# Shaping a nanobody against a secreted Streptosporangiales protein

The target, a secreted protein from Streptosporangiales (possibly one domain of it): MKTRTLATGVAALACSLALTGGLAAHAEAGAIPKYKAPQIFGTTFQADPGHDFTKGLHSRRNGILRGWITAVRGDGSAEYEPIKWKRDKHTEGYFVGPPEGDVTAYASPIAKKVVFLSASGCSGSGVGMTVDRRTGLGNKSCSRSTLIKRAKVGQRASLITVHKGEIVKVQEIFTP

The starting nanobody, numbered sequentially along the chain: EVQLVESGGGLVQAGGSLRLSCVASGIAFGNNATAWYRQPPGNERDWVATIFGDVTFYADSVKGRFTVSRDNAKNTLYLQMNSLEPEDTATYYCWDYQTRIWGQGTLVTVSS

Computed backbone of the complex, before any changes:
Amino acid sequence: MKTRTLATGVAALACSLALTGGLAAHAEAGAIPKYKAPQIFGTTFQADPGHDFTKGLHSRRNGILRGWITAVRGDGSAEYEPIKWKRDKHTEGYFVGPPEGDVTAYASPIAKKVVFLSASGCSGSGVGMTVDRRTGLGNKSCSRSTLIKRAKVGQRASLITVHKGEIVKVQEIFTP
Amino acid sequence: EVQLVESGGGLVQAGGSLRLSCVASGIAFGNNATAWYRQPPGNERDWVATIFGDVTFYADSVKGRFTVSRDNAKNTLYLQMNSLEPEDTATYYCWDYQTRIWGQGTLVTVSS
């Protein structure tokens, strides 16, 4: 009788906690879902056929965009667009945005707890190289204010993670 | 004074292989971006390959045949060139993106 109540109750709570554990894992604080990353130096723009670009700038769907921030609004929202790697005979290439006249662009609030991973340290517009050796992606955590300051100065190739209408991660792509 | 010195060039038959070296002095390559370029006779300098960290890029014309690598202990950039073709004939240059310095070049001639 005594082992029946405690063991059964704990097992039932463990099963219930396993179900809520699944929900808790989904709602785990600070966790960004693992979206499929694009090719870092991909040569095509990422398609977004479900987005209505005629309705003014609004948030991209959940996922990782290879892109750059083109403006930061007074309310702290960022405008951003897709980029692609353009090969060149005389150089290794460079990133380009959509051609003139292309309306492909987005806007999203920058999350208060945004993860910003810099490829060039945290000082000013960037100094040095702070990258994962295998990927060339930024690995230096910097503040939200550093992200905003840099985005106001110039376009920086990045992997931009959008989740539930917000920019939750910006990871710079190092280019030579 | 920072210097880059290329070596390993020479005359080779089509289908052959060469390994080029670029030794730096006055600067450590480390994980910084460095590259190989080449200048065919009478032509502009063309990009060949770049390395930073372990990330490598190749011009389409050399992809699958050339391999760029770096030995930081020897402060040396390498270009392994396999399946050489007459159109690979050029002076090959080492480039350092941080200092914006060229080496003096090493001539590769591929005979048909």

Every structure and binding outcome here comes from computation, with none measured in the laboratory.

## The CDR2 aromatics and their neighbours

The first variant makes the edit Phe57→Tyr in the nanobody's CDR2, and predicted affinity falls sharply. In the parent, the best design so far, Phe57 packs against the target's Phe41. Tyrosine adds only a hydroxyl, yet the complex can no longer be modelled with confidence. The ring may sit where a polar tip finds neither room nor a partner.

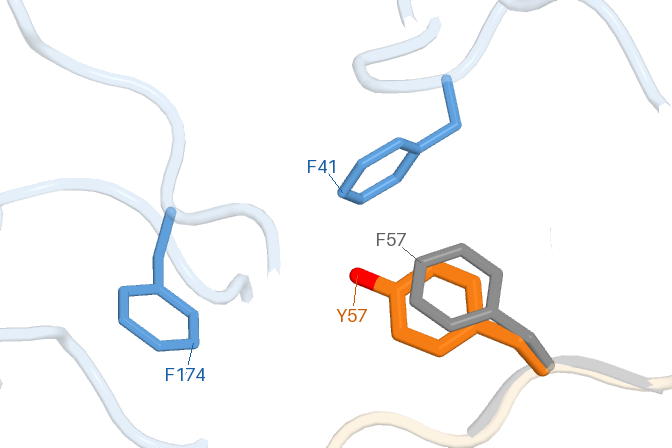
Phe57→Tyr laid onto the parent's pose near target Phe41 and Phe174, with the old side chain gray, the new one orange and target residues blue. The close-ups each come from a single predicted structure, whose polar contacts are dashed; the discussion ignores those that don't recur across predictions.

Pairing Phe52→Val in CDR2 with Tyr97→Asn in CDR3 is predicted to be severely damaging. The parent's Phe52 lies against target Met129, Phe174 and Pro176, while its Tyr97 hydrogen-bonds to target Glu92 and also leans on Pro176. No reliable pose remains. Removing two rings plausibly strips away much of the nonpolar contact, though either edit could be responsible.

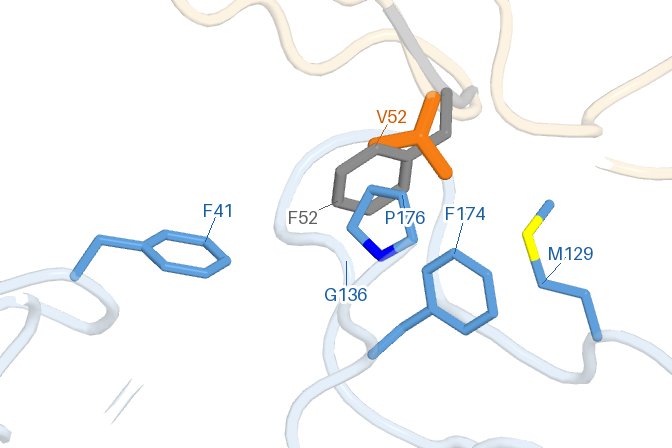
Phe52→Val laid onto the parent's pose, with target Phe41, Met129, Phe174 and Pro176.

With Thr50→Ser and Gly53→Phe, both in CDR2, predicted affinity drops steeply. The parent's Thr50 only grazes target Glu92 and Pro176, and its Gly53 just brushes target Arg133. Such faint contacts do not explain why the variant has no dependable pose. A bulky, rigid ring might fit poorly at 53, or the threonine methyl might help support the loop.

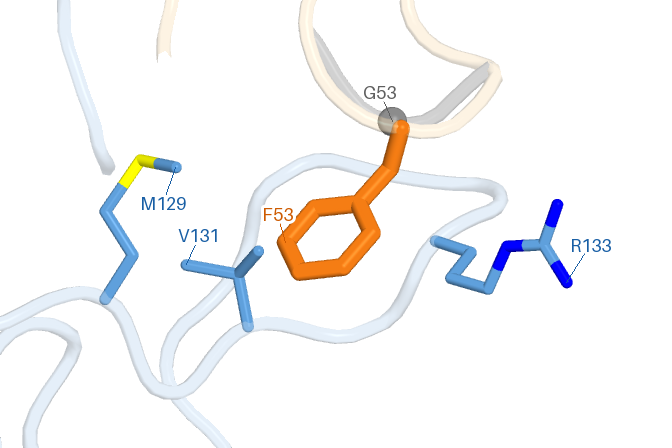
Gly53→Phe beside target Met129, Val131 and Arg133.

Phe52→Ser together with Phe57→Ser also brings a large fall in predicted affinity. Between them, the two rings cover the target's Phe41, Met129, Phe174 and Pro176. Small, polar serines offer little to such a hydrophobic surface, which is probably why the variant finds no convincing placement.

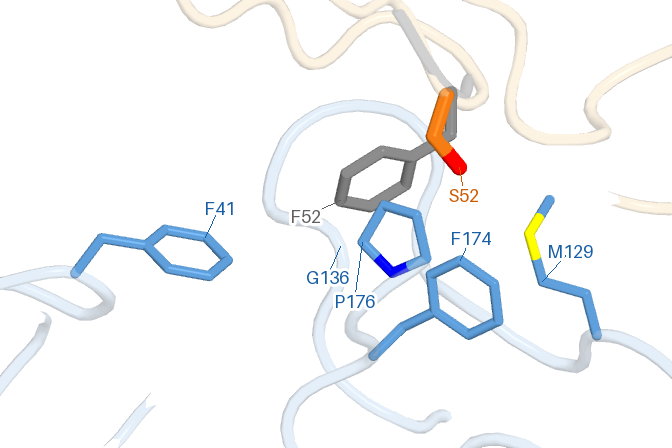
Phe52→Ser laid onto the parent's pose, near target Phe41, Met129, Phe174 and Pro176.

The single CDR2 edit Asp54→Gln is predicted to be highly damaging. The parent's Asp54 holds target Arg133 through a backbone-to-backbone hydrogen bond, packing and a salt bridge. Glutamine is longer and neutral, and with it the pose becomes uncertain. Since the target presents both Arg133 and Arg134 here, the lost negative charge is a reasonable suspect.

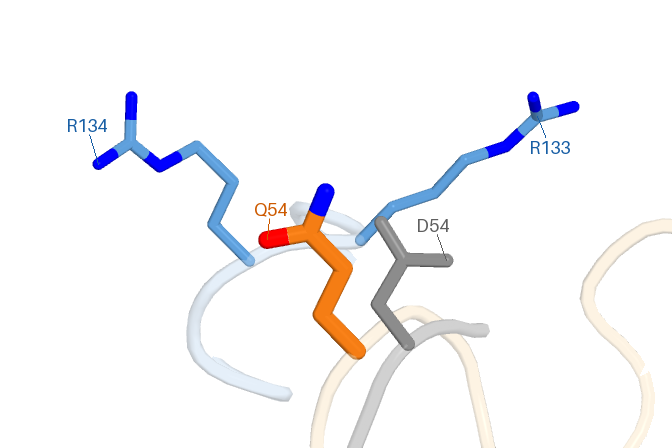
Asp54→Gln beside target Arg133 and Arg134.

## CDR1 and the target's Arg133

Next comes Gly30→Glu in CDR1, and predicted affinity rises. Gly30 has no steady contact with the target, and Glu30 only skims its Met129 and Arg133. Meanwhile the nanobody's Asn31 gives up its hydrogen bond and packing with Arg133, and framework Arg70 comes near that like-charged residue. These contacts do not account for the gain, although an extra acid may suit the positive surroundings. Glu30 is carried forward into the new parent.

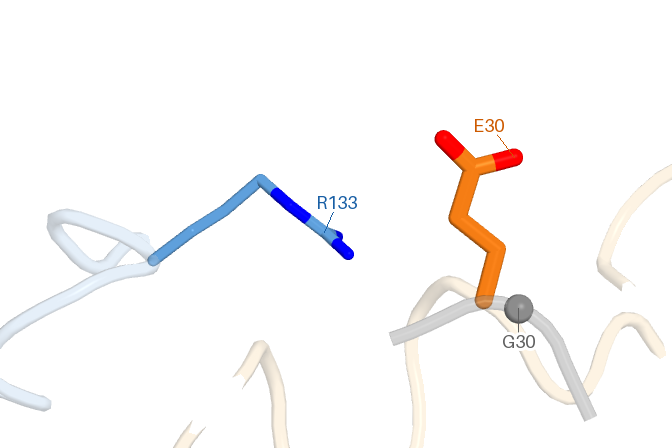
Gly30→Glu near target Arg133.

Combining Asn31→Asp with Asp54→Glu lowers predicted affinity. Asn31 makes only glancing contact with target Met129 in this parent, whereas Asp31 forms a salt bridge with target Arg133. Glu54 keeps the backbone hydrogen bond to Arg133 but loses the salt bridge and shifts its packing to target Arg134. The nanobody's Phe52 also picks up target Gly136. The salt bridge has thus changed hands, perhaps for a less favorable geometry, and neither edit is kept.

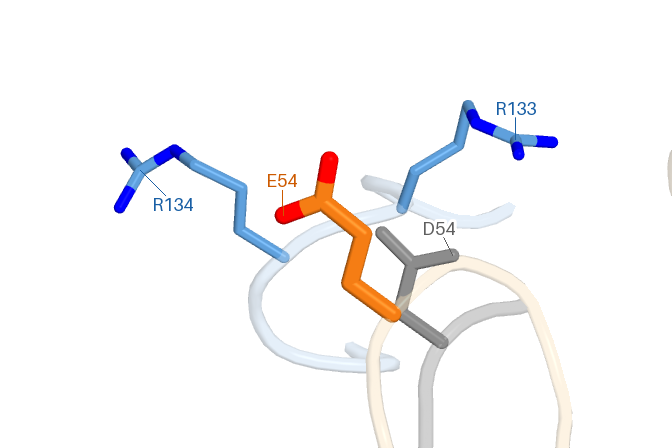
Asp54→Glu with target Arg133 and Arg134.

## Around the target's Glu92 and Pro176

A variant carrying Asn32→His in CDR1 and Tyr97→Arg is predicted to be damaging. Histidine, like the asparagine before it, scarcely reaches target Met129. Arg97 packs on target Phe174 and Pro176, but it drops tyrosine's hydrogen bond to Glu92 and forms no salt bridge in exchange.

Elsewhere, the nanobody's Trp47 gains a backbone hydrogen bond with target His90, its Thr50 bonds to Glu92 and packs on Pro176, and its Arg70 moves clear of Arg133. These apparent benefits are not enough, possibly because the new charge at 97 goes unpaired.

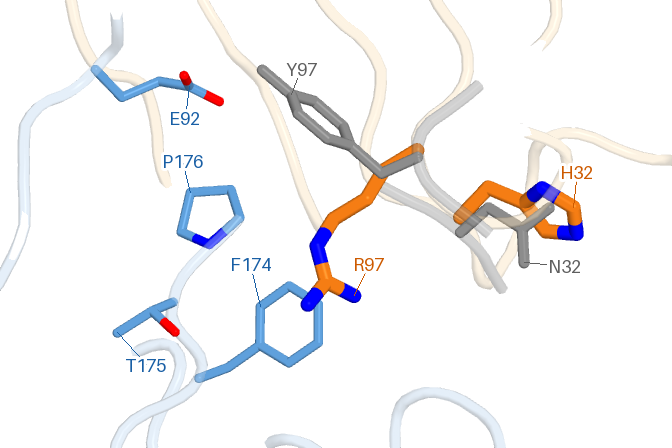
Tyr97→Arg and Asn32→His, shown with target Glu92, Phe174, Thr175 and Pro176.

When Asn31→Arg accompanies Phe57→Tyr, predicted affinity plunges. In the current parent, Phe57 nestles against target Phe41, Trp85 and Glu92, while Asn31 lightly touches target Met129. The variant yields no trustworthy pose. An arginine at 31 could repel the target's Arg133, but Tyr57 has already proved as disruptive alone, so little can be concluded about Arg31.

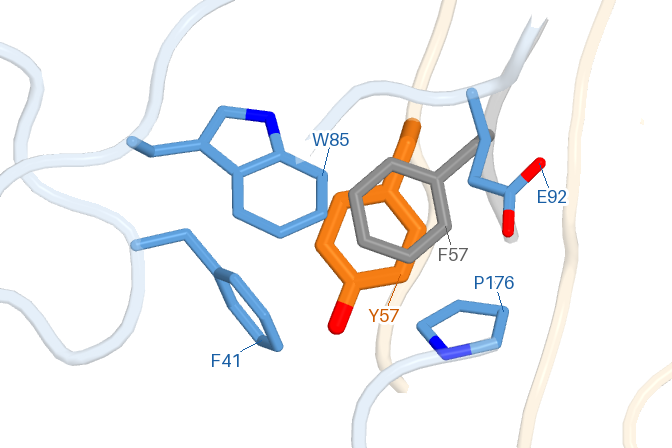
Phe57→Tyr among target Phe41, Trp85, Glu92 and Pro176.

Phe52→Trp with Tyr97→Asp is predicted to do heavy damage. Neither the packing of Phe52 on target Met129, Phe174 and Pro176 nor the hold of Tyr97 on target Glu92 and Pro176 can be traced in the unresolved complex. Tryptophan may be too large for its site, and aspartate would bring a negative charge toward Glu92.

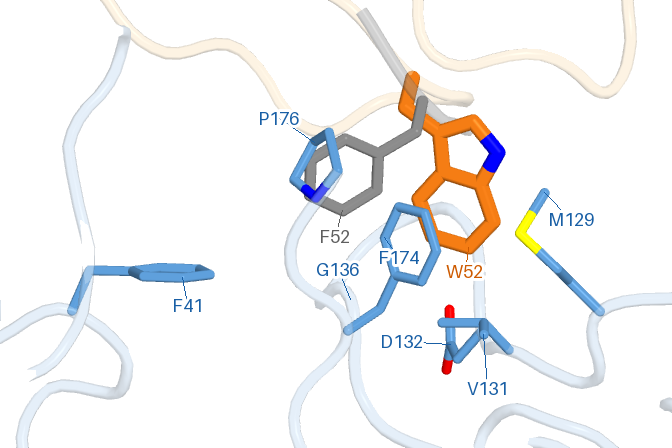
Phe52→Trp with target residues including Phe41, Met129, Val131, Phe174 and Pro176.

Ala33→Thr in CDR1 with Tyr97→Lys is predicted to be advantageous. Ala33 packs on target Phe174 and Pro176, and Thr33 retains only Pro176. Lys97 replaces tyrosine's hydrogen bond to target Glu92 with a salt bridge, still packs on Pro176 and adds a hydrogen bond to that proline's backbone. The nanobody's Thr50 now bonds to and packs on Glu92, and its Phe52 reaches target Phe41.

Lysine seems well suited, with a carbon chain to lie on the proline and a charged tip that, unlike arginine's, pairs with the acid. The two edits cannot be credited separately, and both pass into the new parent.

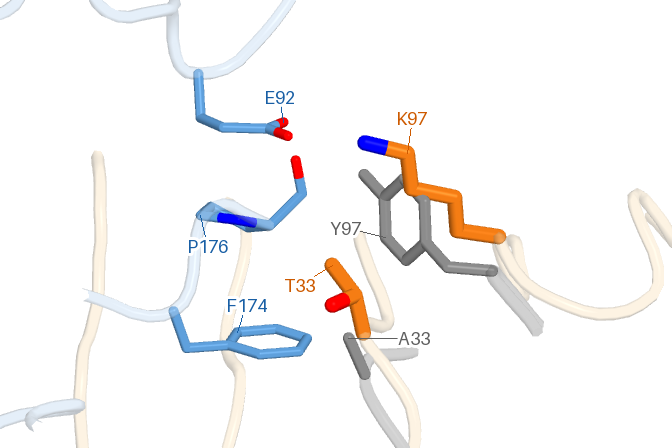
Tyr97→Lys and Ala33→Thr with target Glu92, Phe174 and Pro176.

## The CDR2 loop and the target's 129–136 segment

Predicted affinity falls steeply with Gly53→Pro and Phe57→Gln. The parent's Gly53 hardly meets target Arg133, but its Phe57 now contacts target Phe41, Trp85, Glu92 and Pro176. No credible pose emerges. Glutamine is a poor substitute for a ring among aromatic neighbours, and proline may force an awkward backbone shape on the loop.

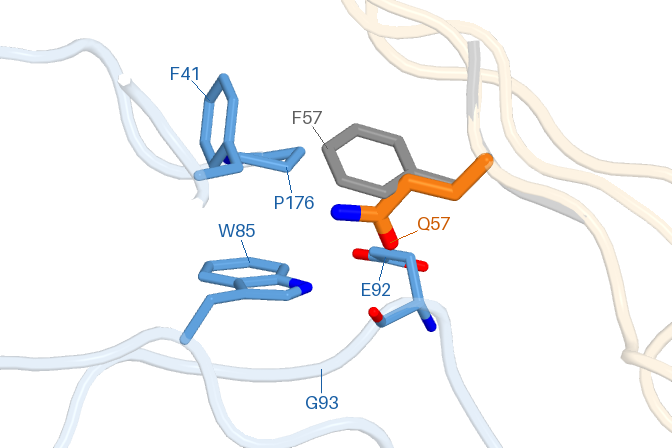
Phe57→Gln laid onto the parent's pose, with target Phe41, Trp85, Glu92 and Pro176.

Introducing Val55→Tyr in CDR2 alongside Lys97→Ile is predicted to be very damaging. The parent's Val55 rests on target Thr135, while its Lys97 binds the target's Glu92 side chain and Pro176 backbone. Isoleucine can make neither polar interaction, and tyrosine may overfill the space at 55. With the pose left in doubt, the two effects cannot be separated.

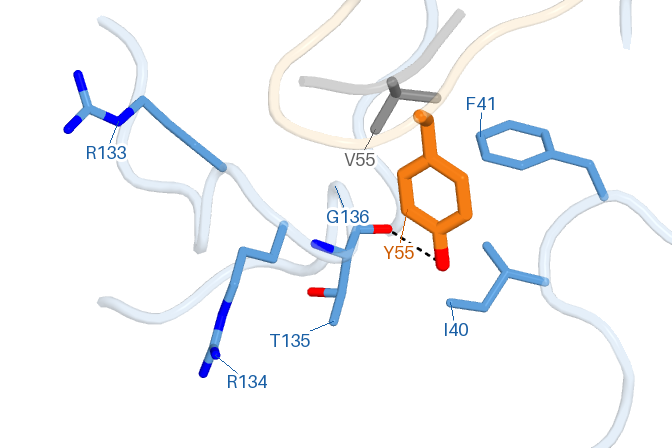
Val55→Tyr near target Phe41, Arg133, Arg134 and Thr135.

For Val55→Ser with Phe57→Tyr, the result is a large drop in predicted affinity. Serine removes the branched nonpolar group that sits on target Thr135, and tyrosine again brings a hydroxyl to the site lined by target Phe41, Trp85, Glu92 and Pro176. As with both earlier Tyr57 variants, the binding mode is unsettled, so the serine's own cost is unknown.

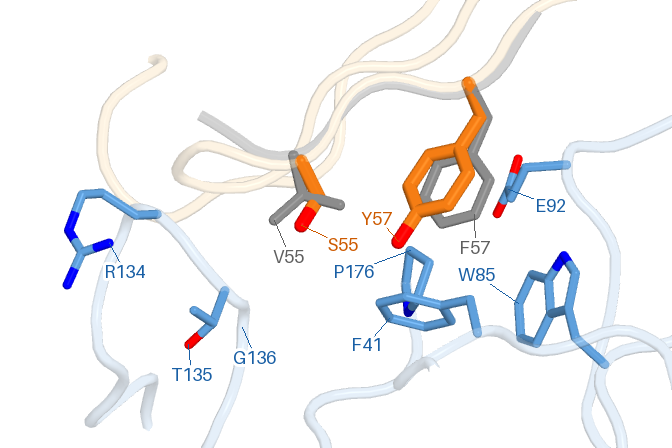
Phe57→Tyr and Val55→Ser laid onto the parent's pose, near target Phe41, Trp85, Glu92, Thr135 and Pro176.

Asp54→Glu plus Val55→Leu makes predicted affinity fall. In this parent, Asp54 packs on target Arg133 and shares a backbone hydrogen bond with it, without the earlier salt bridge. Glu54 keeps the bond but packs on Arg134 instead. Leu55 adds target Phe41 to valine's contact with Thr135. The nanobody's Phe52, however, leaves target Phe41 and Pro176 for Val131 and Arg133, suggesting that the larger side chains nudge it out of a better seat.

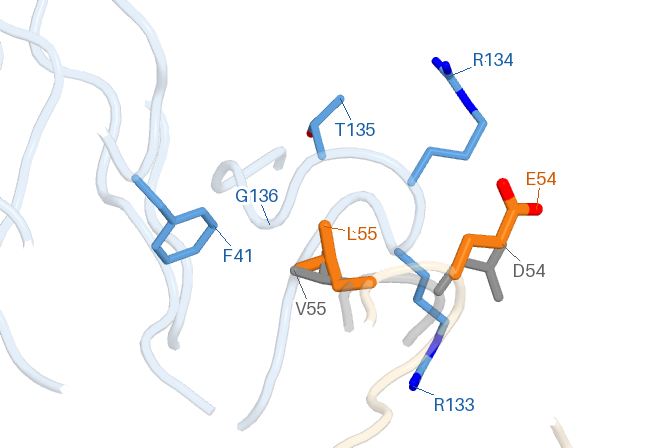
Val55→Leu and Asp54→Glu with target Phe41, Arg133, Arg134 and Thr135.

On its own, Val55→Leu is predicted to be strongly damaging. Leucine keeps valine's contact with target Thr135 and extends to Arg134. Once more the nanobody's Phe52 loses target Phe41 and Pro176 while gaining Val131. This ties the shift to leucine, and shows how one extra carbon can disturb a neighbour. The preceding variant suffers less, so Glu54 appears to soften the harm.

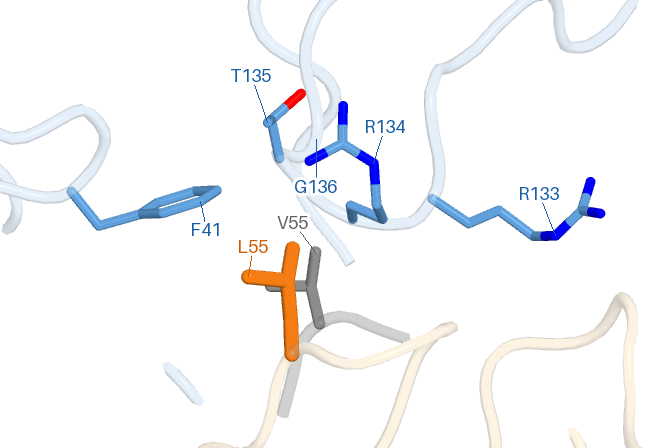
Val55→Leu with target Phe41, Arg133, Arg134 and Thr135.

With Gly53→Leu and Asp54→Glu, predicted affinity rises. Where glycine merely brushes target Arg133, Leu53 packs on Met129, Val131 and Arg133. Glu54 preserves aspartate's backbone hydrogen bond and packing with Arg133 and extends to Arg134. The nanobody's Asn31 packs on Met129 and recovers its hydrogen bond to Arg133, while its Phe52 trades target Phe41 for Thr175 and stays on Pro176.

Leucine probably fills a nonpolar patch that glycine leaves bare, perhaps adapting to it better than the phenylalanine or proline tried with other partners. It is never tested alone, so the gain belongs to the pair, and both edits are kept.

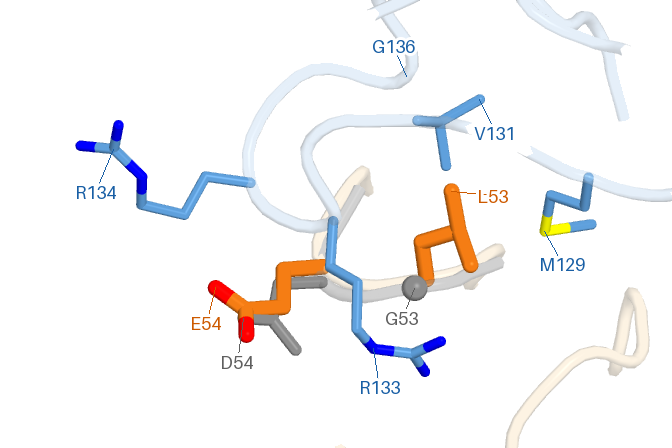
Gly53→Leu and Asp54→Glu with target Met129, Val131, Arg133 and Arg134.

## The assembled interface

That variant is the best overall. It carries Gly30→Glu, Ala33→Thr, Gly53→Leu, Asp54→Glu and Tyr97→Lys, has a confidently modelled interface, and is predicted to bind far more strongly than the starting nanobody.

Its sequence: EVQLVESGGGLVQAGGSLRLSCVASGIAFENNTTAWYRQPPGNERDWVATIFLEVTFYADSVKGRFTVSRDNAKNTLYLQMNSLEPEDTATYYCWDKQTRIWGQGTLVTVSS

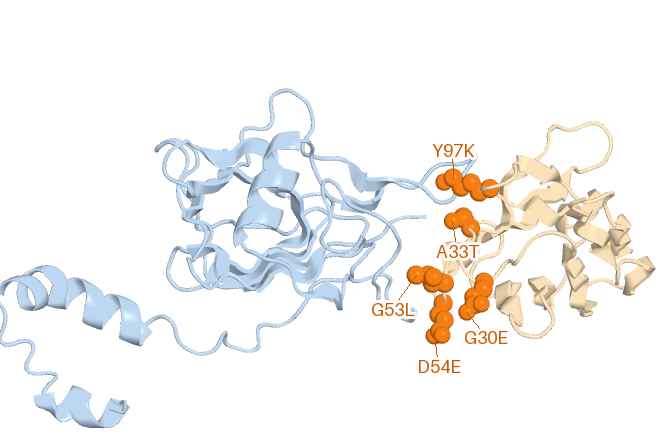
The whole final complex, with the target pale blue, the nanobody pale orange and the side chains that differ from the start as orange spheres.

## What this target wants from a binder

The predictions favor a hydrophobic centre built on two nanobody phenylalanines. Phe52 covers target Met129, Phe174, Thr175 and Pro176, and Phe57 sits against target Phe41, Trp85, Glu92 and Pro176. Every variant replacing either fares much worse, though only Phe57→Tyr is tested alone. Beside them, the models prefer compact valine at 55, on target Phe41 and Thr135, and leucine at 53, on target Met129, Val131 and Arg133, at least when paired with Glu54.

Around the target's Arg133, the predictions favor an acid at nanobody position 54, with its backbone hydrogen bond intact, and glutamate at 30, whose backbone also bonds to Arg133 in the best design. Asn31 supplies another hydrogen bond. At the target's Glu92 and Pro176, they favor Lys97 together with Thr33, supported by Thr50. The unedited framework completes the site, with Tyr37 bonding to the backbone of target His90, Trp47 lying on target residues 90–92, and Asp60 pairing with target Arg87.

The changes most clearly disfavored are a hydroxyl on the ring at 57, neutral glutamine at 54 and leucine at 55. Variants that leave position 97 without a partner for the target's Glu92 also do poorly. Added contacts or charges seem to help only when the neighbouring side chains stay well seated.